# Fitting a helical minibinder to YtxJ

The binder covers a largely helical surface of YtxJ, a bacillithiol system redox-active protein from Bacteroidota. Its two helices lie across a methionine-rich patch edged with charged residues, reaching the target's N-terminal helix and a loop near its C-terminus. All structures and binding effects here are computed by a prediction model, not measured.

Target sequence: MGLFDKMFSSEKKQEKEEKSVTPWIDLNSMAQLDQLEERSKERTVAILKHSTTCGISRMVLKMFESDYNLDENEPIDLYFLDLRAHRDISNAIAERLRVKHESPQLIVLKNGEVVHHSSHQAISADKLKELI

Starting binder: DEDEEELIKFFAQYYDVFREMEEELERMKKRIEESDEEEGEERKRSYESKKKLAEKMFEKMFRKFLKRKRERQ

Predicted complex (target, then binder):
């Protein structure tokens, strides 16, 4: 408790200026979802499913963005799915890809197949380097 | 000392999400106290599950700090 109070009083200014360099593509339509399978034949497709009102999801997102270090030229499309806004897309993902829904969840596709999925504290941006 | 300052600086980037998580857990705990027996048991399981996940996230971040410290030496 005292350590967090100290961190709050002394580091607040610096923390708010941290910028994300993560190249998110908003996944906000079923049409985009329909195209991801075909897209995955040319590039690695990663989907991060995130709940904006879930503290675990926010912690995972923050750490993922802090760790993300892939070059913009890497053959990967990185999608962000807001679970509260797009339940239809989330349901379709679970049904079509046969991956049990978790929140937060990272799903990675190559050649129309799920090659990786992880949830909660297991989600890591470092994993993407291994899968490209 | 430098080690303590490095730890504080590393975790400062996550402070806002830690605070939000602690507040969320406290709200869940309060709802357990306000619930009847059946609702309280389900809410208690959800609270314990989320608390465990938060602890795992803290452990992951601490391991990451230690890894960065070793790589700098």
């Amino acid at each position: 408790m005292g350590l967090f109070d100290k961190m709050f009083s002394s580091e607040k200014k610096q923390e708010k200026e941290e910028k994300s360099v993560t190249p998110w593509i908003d996944l906000n339509s079923m049409a985009q979802l329909d195209q991801l399978e075909e897209r995955s034949k040319e590039r690695t497709v990663a989907i991060l499913k995130h709940s904006t009102t879930c503290g675990i999801s926010r912690m995972v997102l923050k750490m993922f963005e802090s760790d993300y270090n892939l070059d913009e030229n890497e053959p990967i499309d990185l999608y962000f799915l807001d679970l509260r806004a797009h339940r239809d897309i989330s349901n379709a993902i679970a049904e079509r890809l046969r991956v049990k829904h978790e929140s937060p969840q990272l799903i990675v596709l190559k050649n129309g197949e799920v090659v990786h999925h992880s949830s909660h504290q297991a989600i890591s941006a470092d994993k993407l380097k291994e899968l490209i | 000392d430098e080690d303590e300052e490095e730890l504080i600086k590393f975790f400062a980037q996550y402070y806002d999400v830690f605070r939000e998580m602690e507040e969320e857990l406290e709200r869940m705990k309060k709802r357990i106290e306000e619930s009847d027996e059946e609702e309280g048991e389900e809410r208690k399981r959800s609270y314990e599950s989320k608390k465990k996940l938060a602890e795992k996230m803290f452990e992951k971040m601490f391991r990451k700090f230690l890894k960065r410290k070793r790589e700098r030496q």

## Variant 1: Glu20 to Leu

Changing binder Glu20 to Leu leaves the design about as likely to bind, by the model, so the starting sequence remains the current lead. This first-helix glutamate forms a salt bridge with target Arg58, which leucine only grazes. The bridge from binder Glu4 to target Lys6 also disappears, apparently at little net cost.

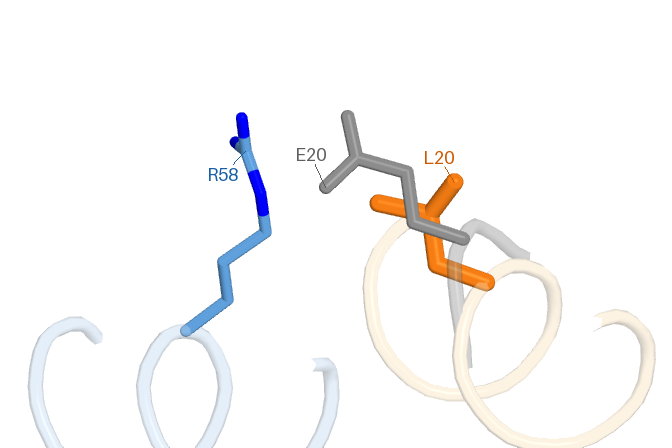
Binder Glu20 to Leu beside target Arg58, with the old side chain gray, the new one orange and the target blue. Dashes in these pictures mark polar contacts in a single prediction; the text goes by what most predictions agree on, which may be fewer bonds.

## Variant 2: Phe18 to Ser, Ala54 to Leu, Lys64 to Ile

With Phe18 to Ser, Ala54 to Leu and Lys64 to Ile, the model finds binding less likely and cannot place the binder reliably. In the current lead, binder Phe18 rests on target Phe4 and Met59, binder Ala54 brushes target Ile56, and binder Lys64 pairs with target Asp67. Lost packing, added bulk or lost charge could each contribute.

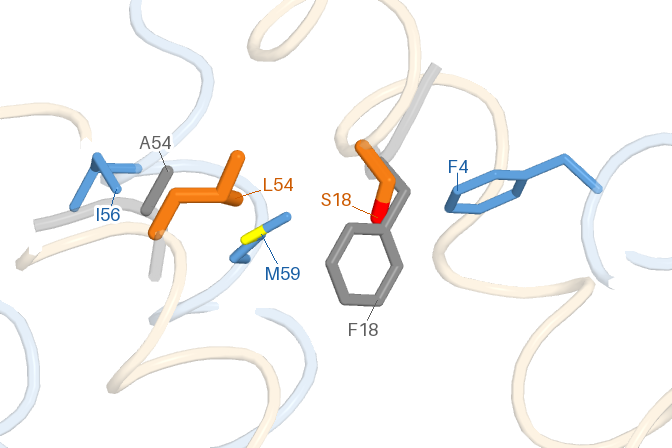
Binder Phe18 to Ser and Ala54 to Leu, with target Phe4, Ile56 and Met59.

## Variant 3: Met61 to Phe

Met61 to Phe, in the binder's second helix, makes binding more likely in the model and gives a new current lead. Methionine touches target Met59 and Met63; phenylalanine keeps only Met59, where a rigid aromatic ring may fit well against the sulfur-containing side chain. Elsewhere, binder Lys67 gains a salt bridge to target Asp126, while binder Phe18 leaves target Phe4.

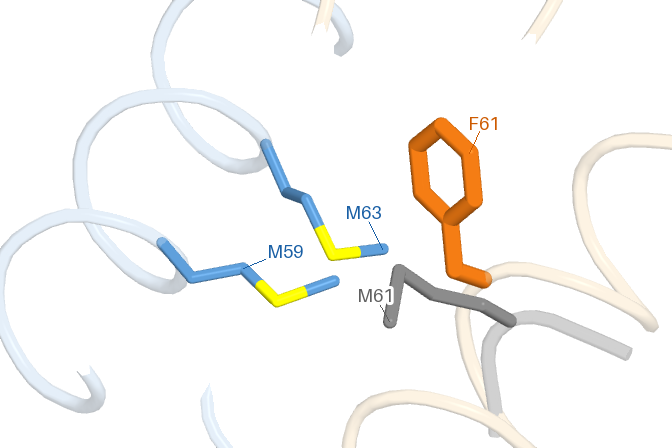
Binder Met61 to Phe, with target Met59 and Met63.

## Variant 4: Tyr14 to Glu

A binder carrying Tyr14 to Glu is far less likely to bind, by the model. The first-helix tyrosine lies against target Lys62 and Met63. Glutamate might in principle pair with that lysine, but no dependable pose emerges, suggesting that the site needs the ring's broad surface.

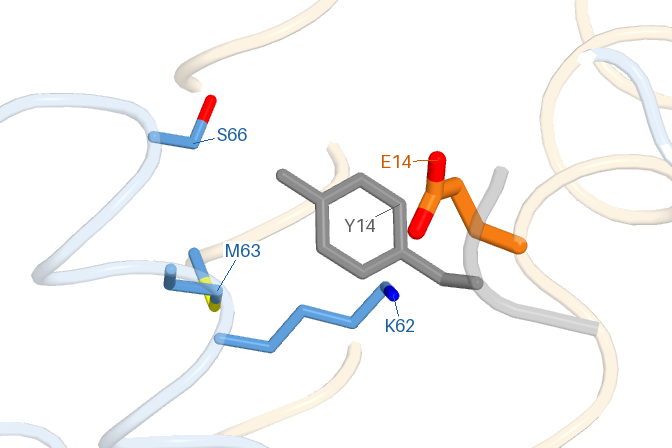
Binder Tyr14 to Glu, laid onto the earlier pose, with target Lys62, Met63 and Ser66.

## Variant 5: Met21 to Ser, Met57 to Gln, Lys60 to Arg

Predicted binding becomes far less likely with Met21 to Ser, Met57 to Gln and Lys60 to Arg, and the binder's placement is uncertain. Both original methionines cover target Ile56 and Met59, while binder Lys60 hydrogen-bonds to the backbone of target Gln121 and Ile123. Polar side chains probably suit that greasy patch poorly, though arginine may also disturb the loop contacts.

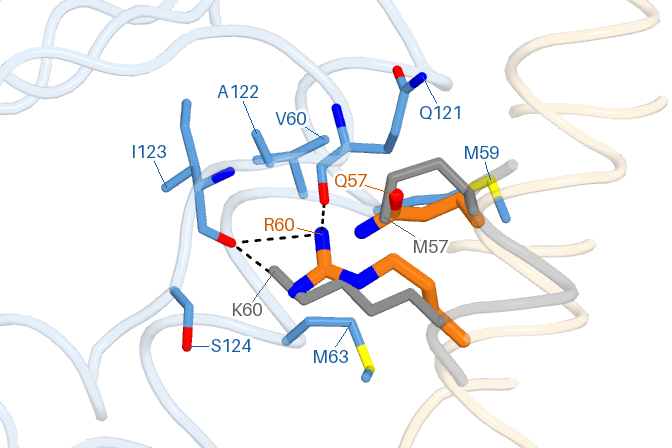
Binder Lys60 to Arg and Met57 to Gln, with target Met59, Val60, Met63, Gln121 and Ile123.

## Variant 6: Ile8 to Phe

The model rates the binder less likely to bind after Ile8 to Phe. Isoleucine sits against Met7 in the target's N-terminal helix. The larger ring may crowd this spot, but without a trustworthy pose that is conjecture.

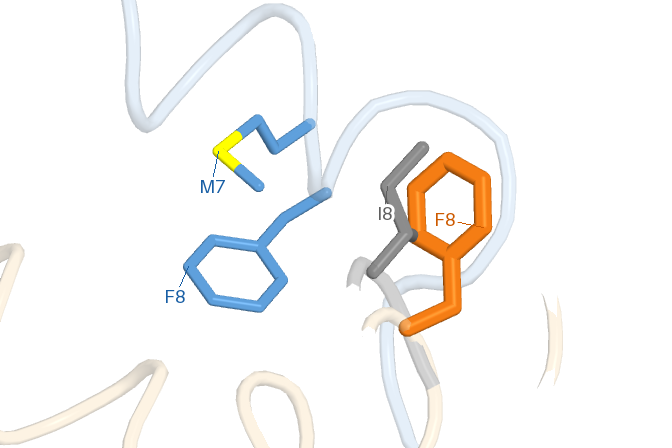
Binder Ile8 to Phe, with target Met7 and Phe8.

## Variant 7: Glu24 to Tyr

Binder Glu24 to Tyr leaves the modelled likelihood of binding essentially unchanged and is not kept. Glutamate skims target Gly55, whereas tyrosine leans on target Cys54, a contact that seems to add little.

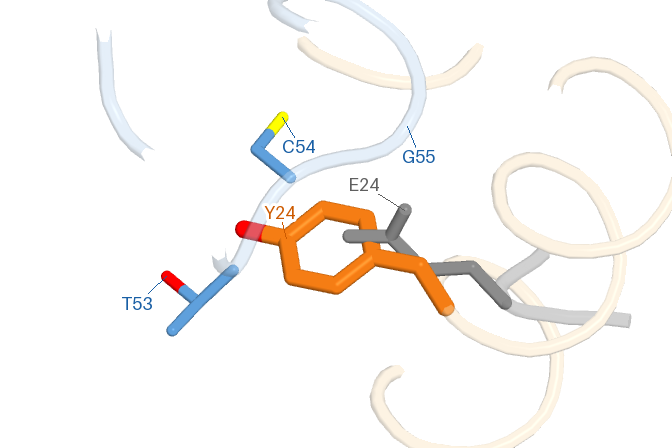
Binder Glu24 to Tyr, with target Thr53, Cys54 and Gly55.

## Variant 8: Phe61 to Glu

After Phe61 to Glu, the binder is far less likely to bind, by the model, and has no convincing pose. The ring covering target Met59 gives way to a carboxylate, which is probably costly to bury against a nonpolar side chain.

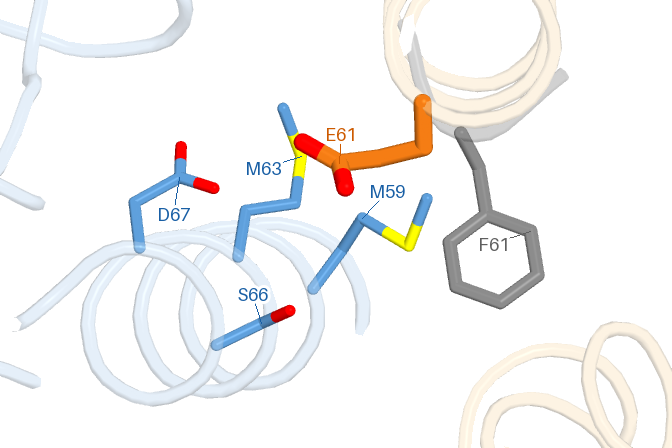
Binder Phe61 to Glu, with target Met59, Met63, Ser66 and Asp67.

## Variant 9: Leu7 to Val, Phe61 to Leu, Lys64 to Arg

Together, binder Leu7 to Val, Phe61 to Leu and Lys64 to Arg make predicted binding less likely. Neither side chain at position 7 holds a steady contact, and arginine preserves the salt bridge to target Asp67 but loses lysine's packing against target Met63. Binder Leu61 only brushes target Met59 and Met63, so thinner coverage of these methionines is a plausible cause.

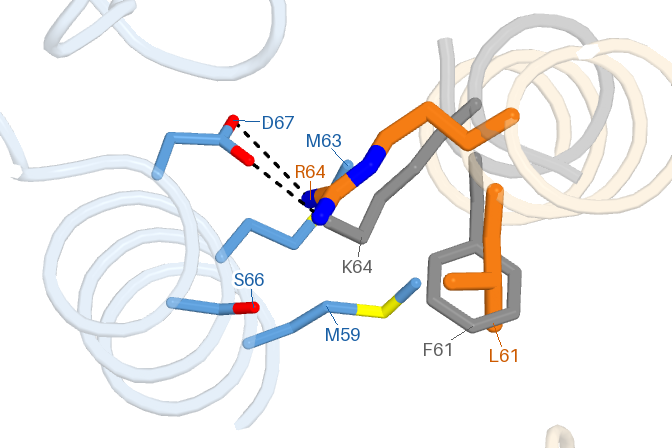
Binder Lys64 to Arg and Phe61 to Leu, with target Met59, Met63, Ser66 and Asp67.

## Variant 10: Glu20 to Leu

Glu20 to Leu, now in a binder carrying Phe61, is more likely to bind, by the model, and becomes the current lead. Leucine gives up the salt bridge but lies against both target Gly55 and Arg58. The same replacement made only glancing contact in variant 1, so its value appears to depend on how the rest of the binder sits.

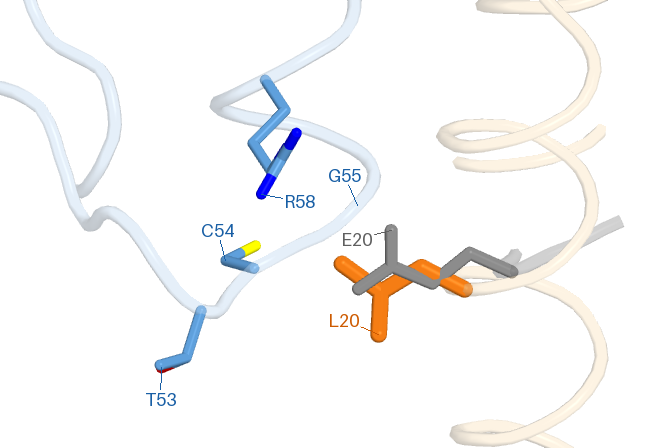
Binder Glu20 to Leu, with target Thr53, Cys54, Gly55 and Arg58.

## Variant 11: Lys9 to Thr, Lys56 to Arg, Lys64 to Glu

The model judges a binder with Lys9 to Thr, Lys56 to Arg and Lys64 to Glu far less likely to bind, and cannot settle its position. The first two lysines graze target Glu15 and rest on target Gln121, respectively, while the third bridges to target Asp67. Placing glutamate opposite that aspartate is the likeliest problem, although it is not tested alone.

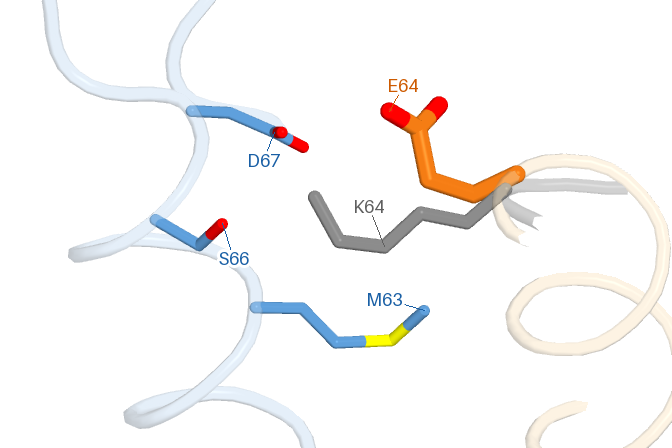
Binder Lys64 to Glu, laid onto the earlier pose, with target Met63, Ser66 and Asp67.

## Variant 12: Glu4 to Asp, Phe11 to Leu, Met21 to Leu

Binder Glu4 to Asp, Phe11 to Leu and Met21 to Leu leave binding far less likely in the model, with no reliable pose. In the current lead, the glutamate pairs with target Lys6, the phenylalanine covers target Met7 and Phe8, and the methionine meets target Gly55 and Ile56. Each replacement preserves charge or hydrophobicity, so reach and shape presumably matter somewhere among them.

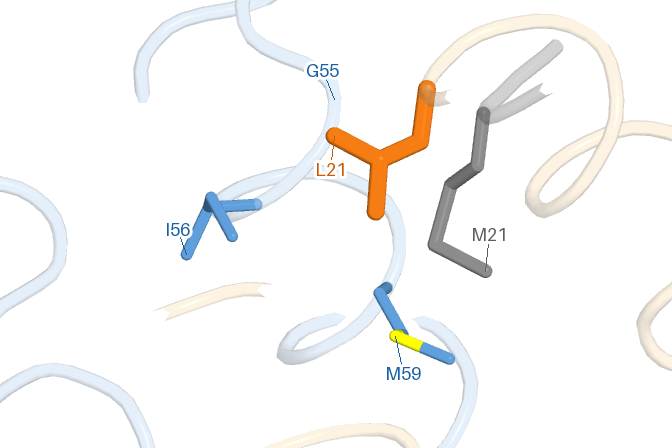
Binder Met21 to Leu, with target Gly55, Ile56 and Met59.

## Variant 13: Leu20 to Asp

With Leu20 to Asp, the binder is predicted to be less likely to bind. Aspartate restores a salt bridge to target Arg58 but loses target Gly55, and binder Tyr15 comes off target Phe8. Nonpolar packing seems worth more here than the charge pair.

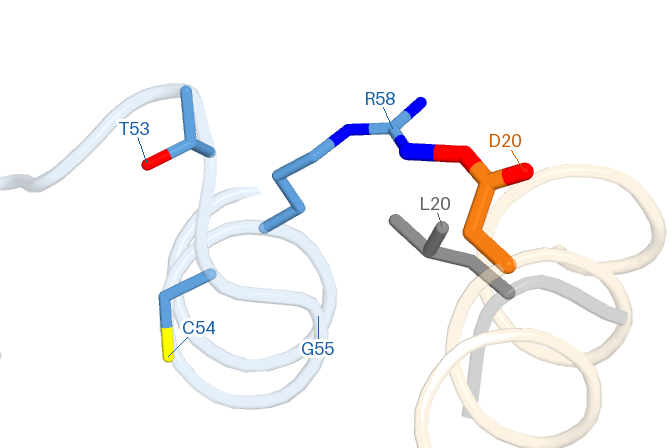
Binder Leu20 to Asp, with target Thr53, Cys54, Gly55 and Arg58.

## Variant 14: Tyr14 to Phe, Lys56 to Ala, Lys67 to Arg

Binding is far less likely, by the model, when the binder combines Tyr14 to Phe, Lys56 to Ala and Lys67 to Arg. Phenylalanine retains target Met59, Lys62 and Met63, alanine retains target Gln121, and arginine finds no stable partner. Binder Glu22 loses target Phe8 and binder Met57 loses target Ile56, but these modest shifts hardly explain so large a drop.

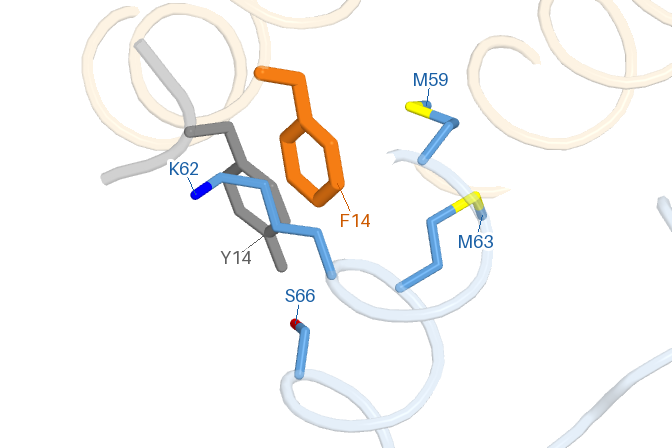
Binder Tyr14 to Phe, with target Met59, Lys62, Met63 and Ser66.

## Variant 15: Glu4 to Phe, Tyr14 to Glu, Lys56 to Glu

Glu4 to Phe, Tyr14 to Glu and Lys56 to Glu yield a binder that the model finds far less likely to bind and cannot dock with confidence. The replacements remove the charge paired with target Lys6, the ring over target Met59, Lys62 and Met63, and the lysine against target Gln121. Variant 4 suggests that Tyr14 to Glu could be sufficient.

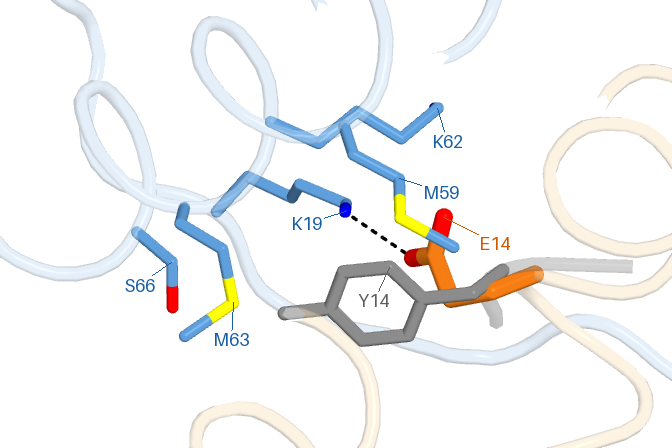
Binder Tyr14 to Glu, with target Lys19, Met59, Lys62, Met63 and Ser66.

## Variant 16: Leu53 to Ile, Met57 to Leu, Lys67 to Arg

Leu53 to Ile, Met57 to Leu and Lys67 to Arg, all in the binder's second helix, make modelled binding more likely and enter the current lead. Isoleucine keeps target Ile56 and His120, leucine keeps target Ile56, Met59, Val60 and Gln121, and arginine forms salt bridges with target Asp67 and Asp126. The gain may reflect those bridges, absent with the same arginine in variant 14, or a better hydrophobic fit.

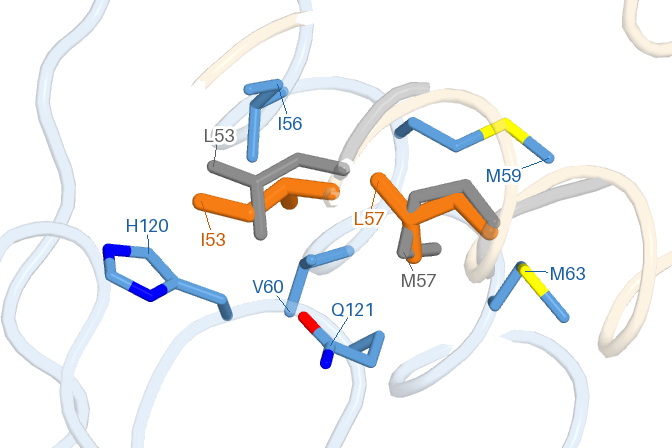
Binder Met57 to Leu and Leu53 to Ile, with target Ile56, Met59, Val60, His120 and Gln121.

## Variant 17: Tyr14 to His

Tyr14 to His makes the binder far less likely to bind, by the model, and leaves its pose unresolved. The smaller, more polar ring probably cannot reproduce tyrosine's fit across target Met59, Lys62 and Met63.

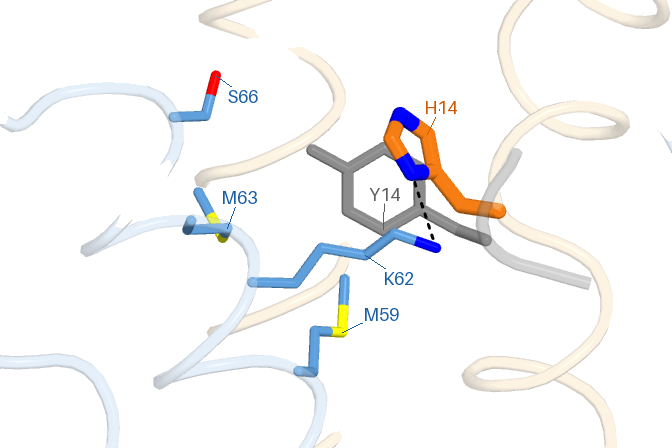
Binder Tyr14 to His, with target Met59, Lys62, Met63 and Ser66.

## Variant 18: Glu24 to Gln, Glu26 to Arg, Lys56 to Ala

The model finds the binder more likely to bind with Glu24 to Gln, Glu26 to Arg and Lys56 to Ala, and all are kept. Glutamine maintains the hydrogen bond to the backbone of target Gly55 and adds one to that of target Ile56. Binder position 26 has no lasting target contact either way, and alanine still touches target Gln121. The backbone bonding is an attractive explanation, though nothing isolates it.

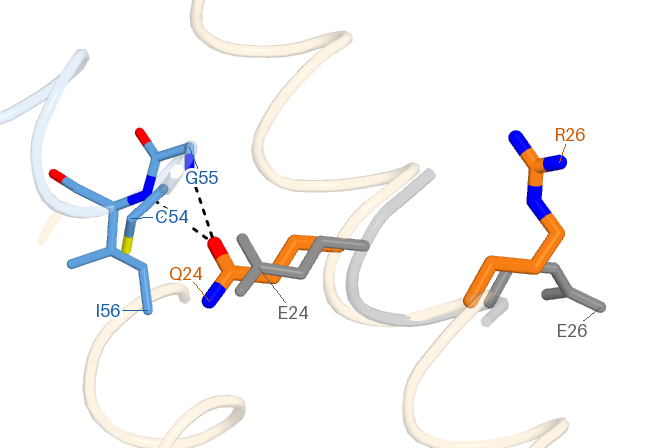
Binder Glu24 to Gln and Glu26 to Arg, with target Cys54, Gly55 and Ile56.

## What YtxJ wants from a binder

Variant 18 is the best design overall, far more likely to bind than the start, by the model. It carries the new residues Leu20, Gln24, Arg26, Ile53, Ala56, Leu57, Phe61 and Arg67.

Final binder: DEDEEELIKFFAQYYDVFRLMEEQLRRMKKRIEESDEEEGEERKRSYESKKKIAEALFEKFFRKFLRRKRERQ

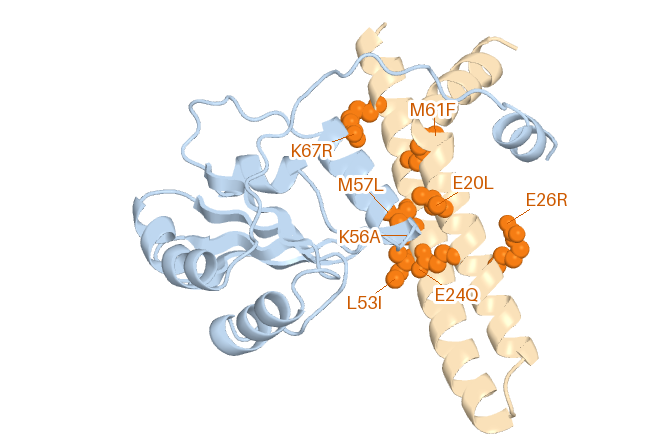
The final complex, with the target pale blue, the binder pale orange and side chains that differ from the start as orange spheres.

The predictions favor hydrophobic cover over target Ile56, Met59 and Val60, supplied by binder Phe18, Met21, Ile53, Leu57 and Phe61, while binder Ile8 and Phe11 meet the target's N-terminal helix. Single replacements support phenylalanine at binder position 61 and, with it present, leucine at 20. Tyrosine is preferred at binder position 14. Even phenylalanine is suspect there, since its companions in variant 14 both appear in improved designs.

Around this core, the favored designs place binder Glu4 against target Lys6, a positive side chain at binder position 64 against target Asp67, and binder Gln24 and Lys60 against the target's backbone. Evidence for these comes mainly from combined replacements, and binder Arg67's salt bridges do not persist in the final model. The predictions argue against acidic residues at binder positions 14, 61 and probably 64, aspartate at 20, phenylalanine at 8 and, more tentatively, polar side chains at 18, 21 and 57.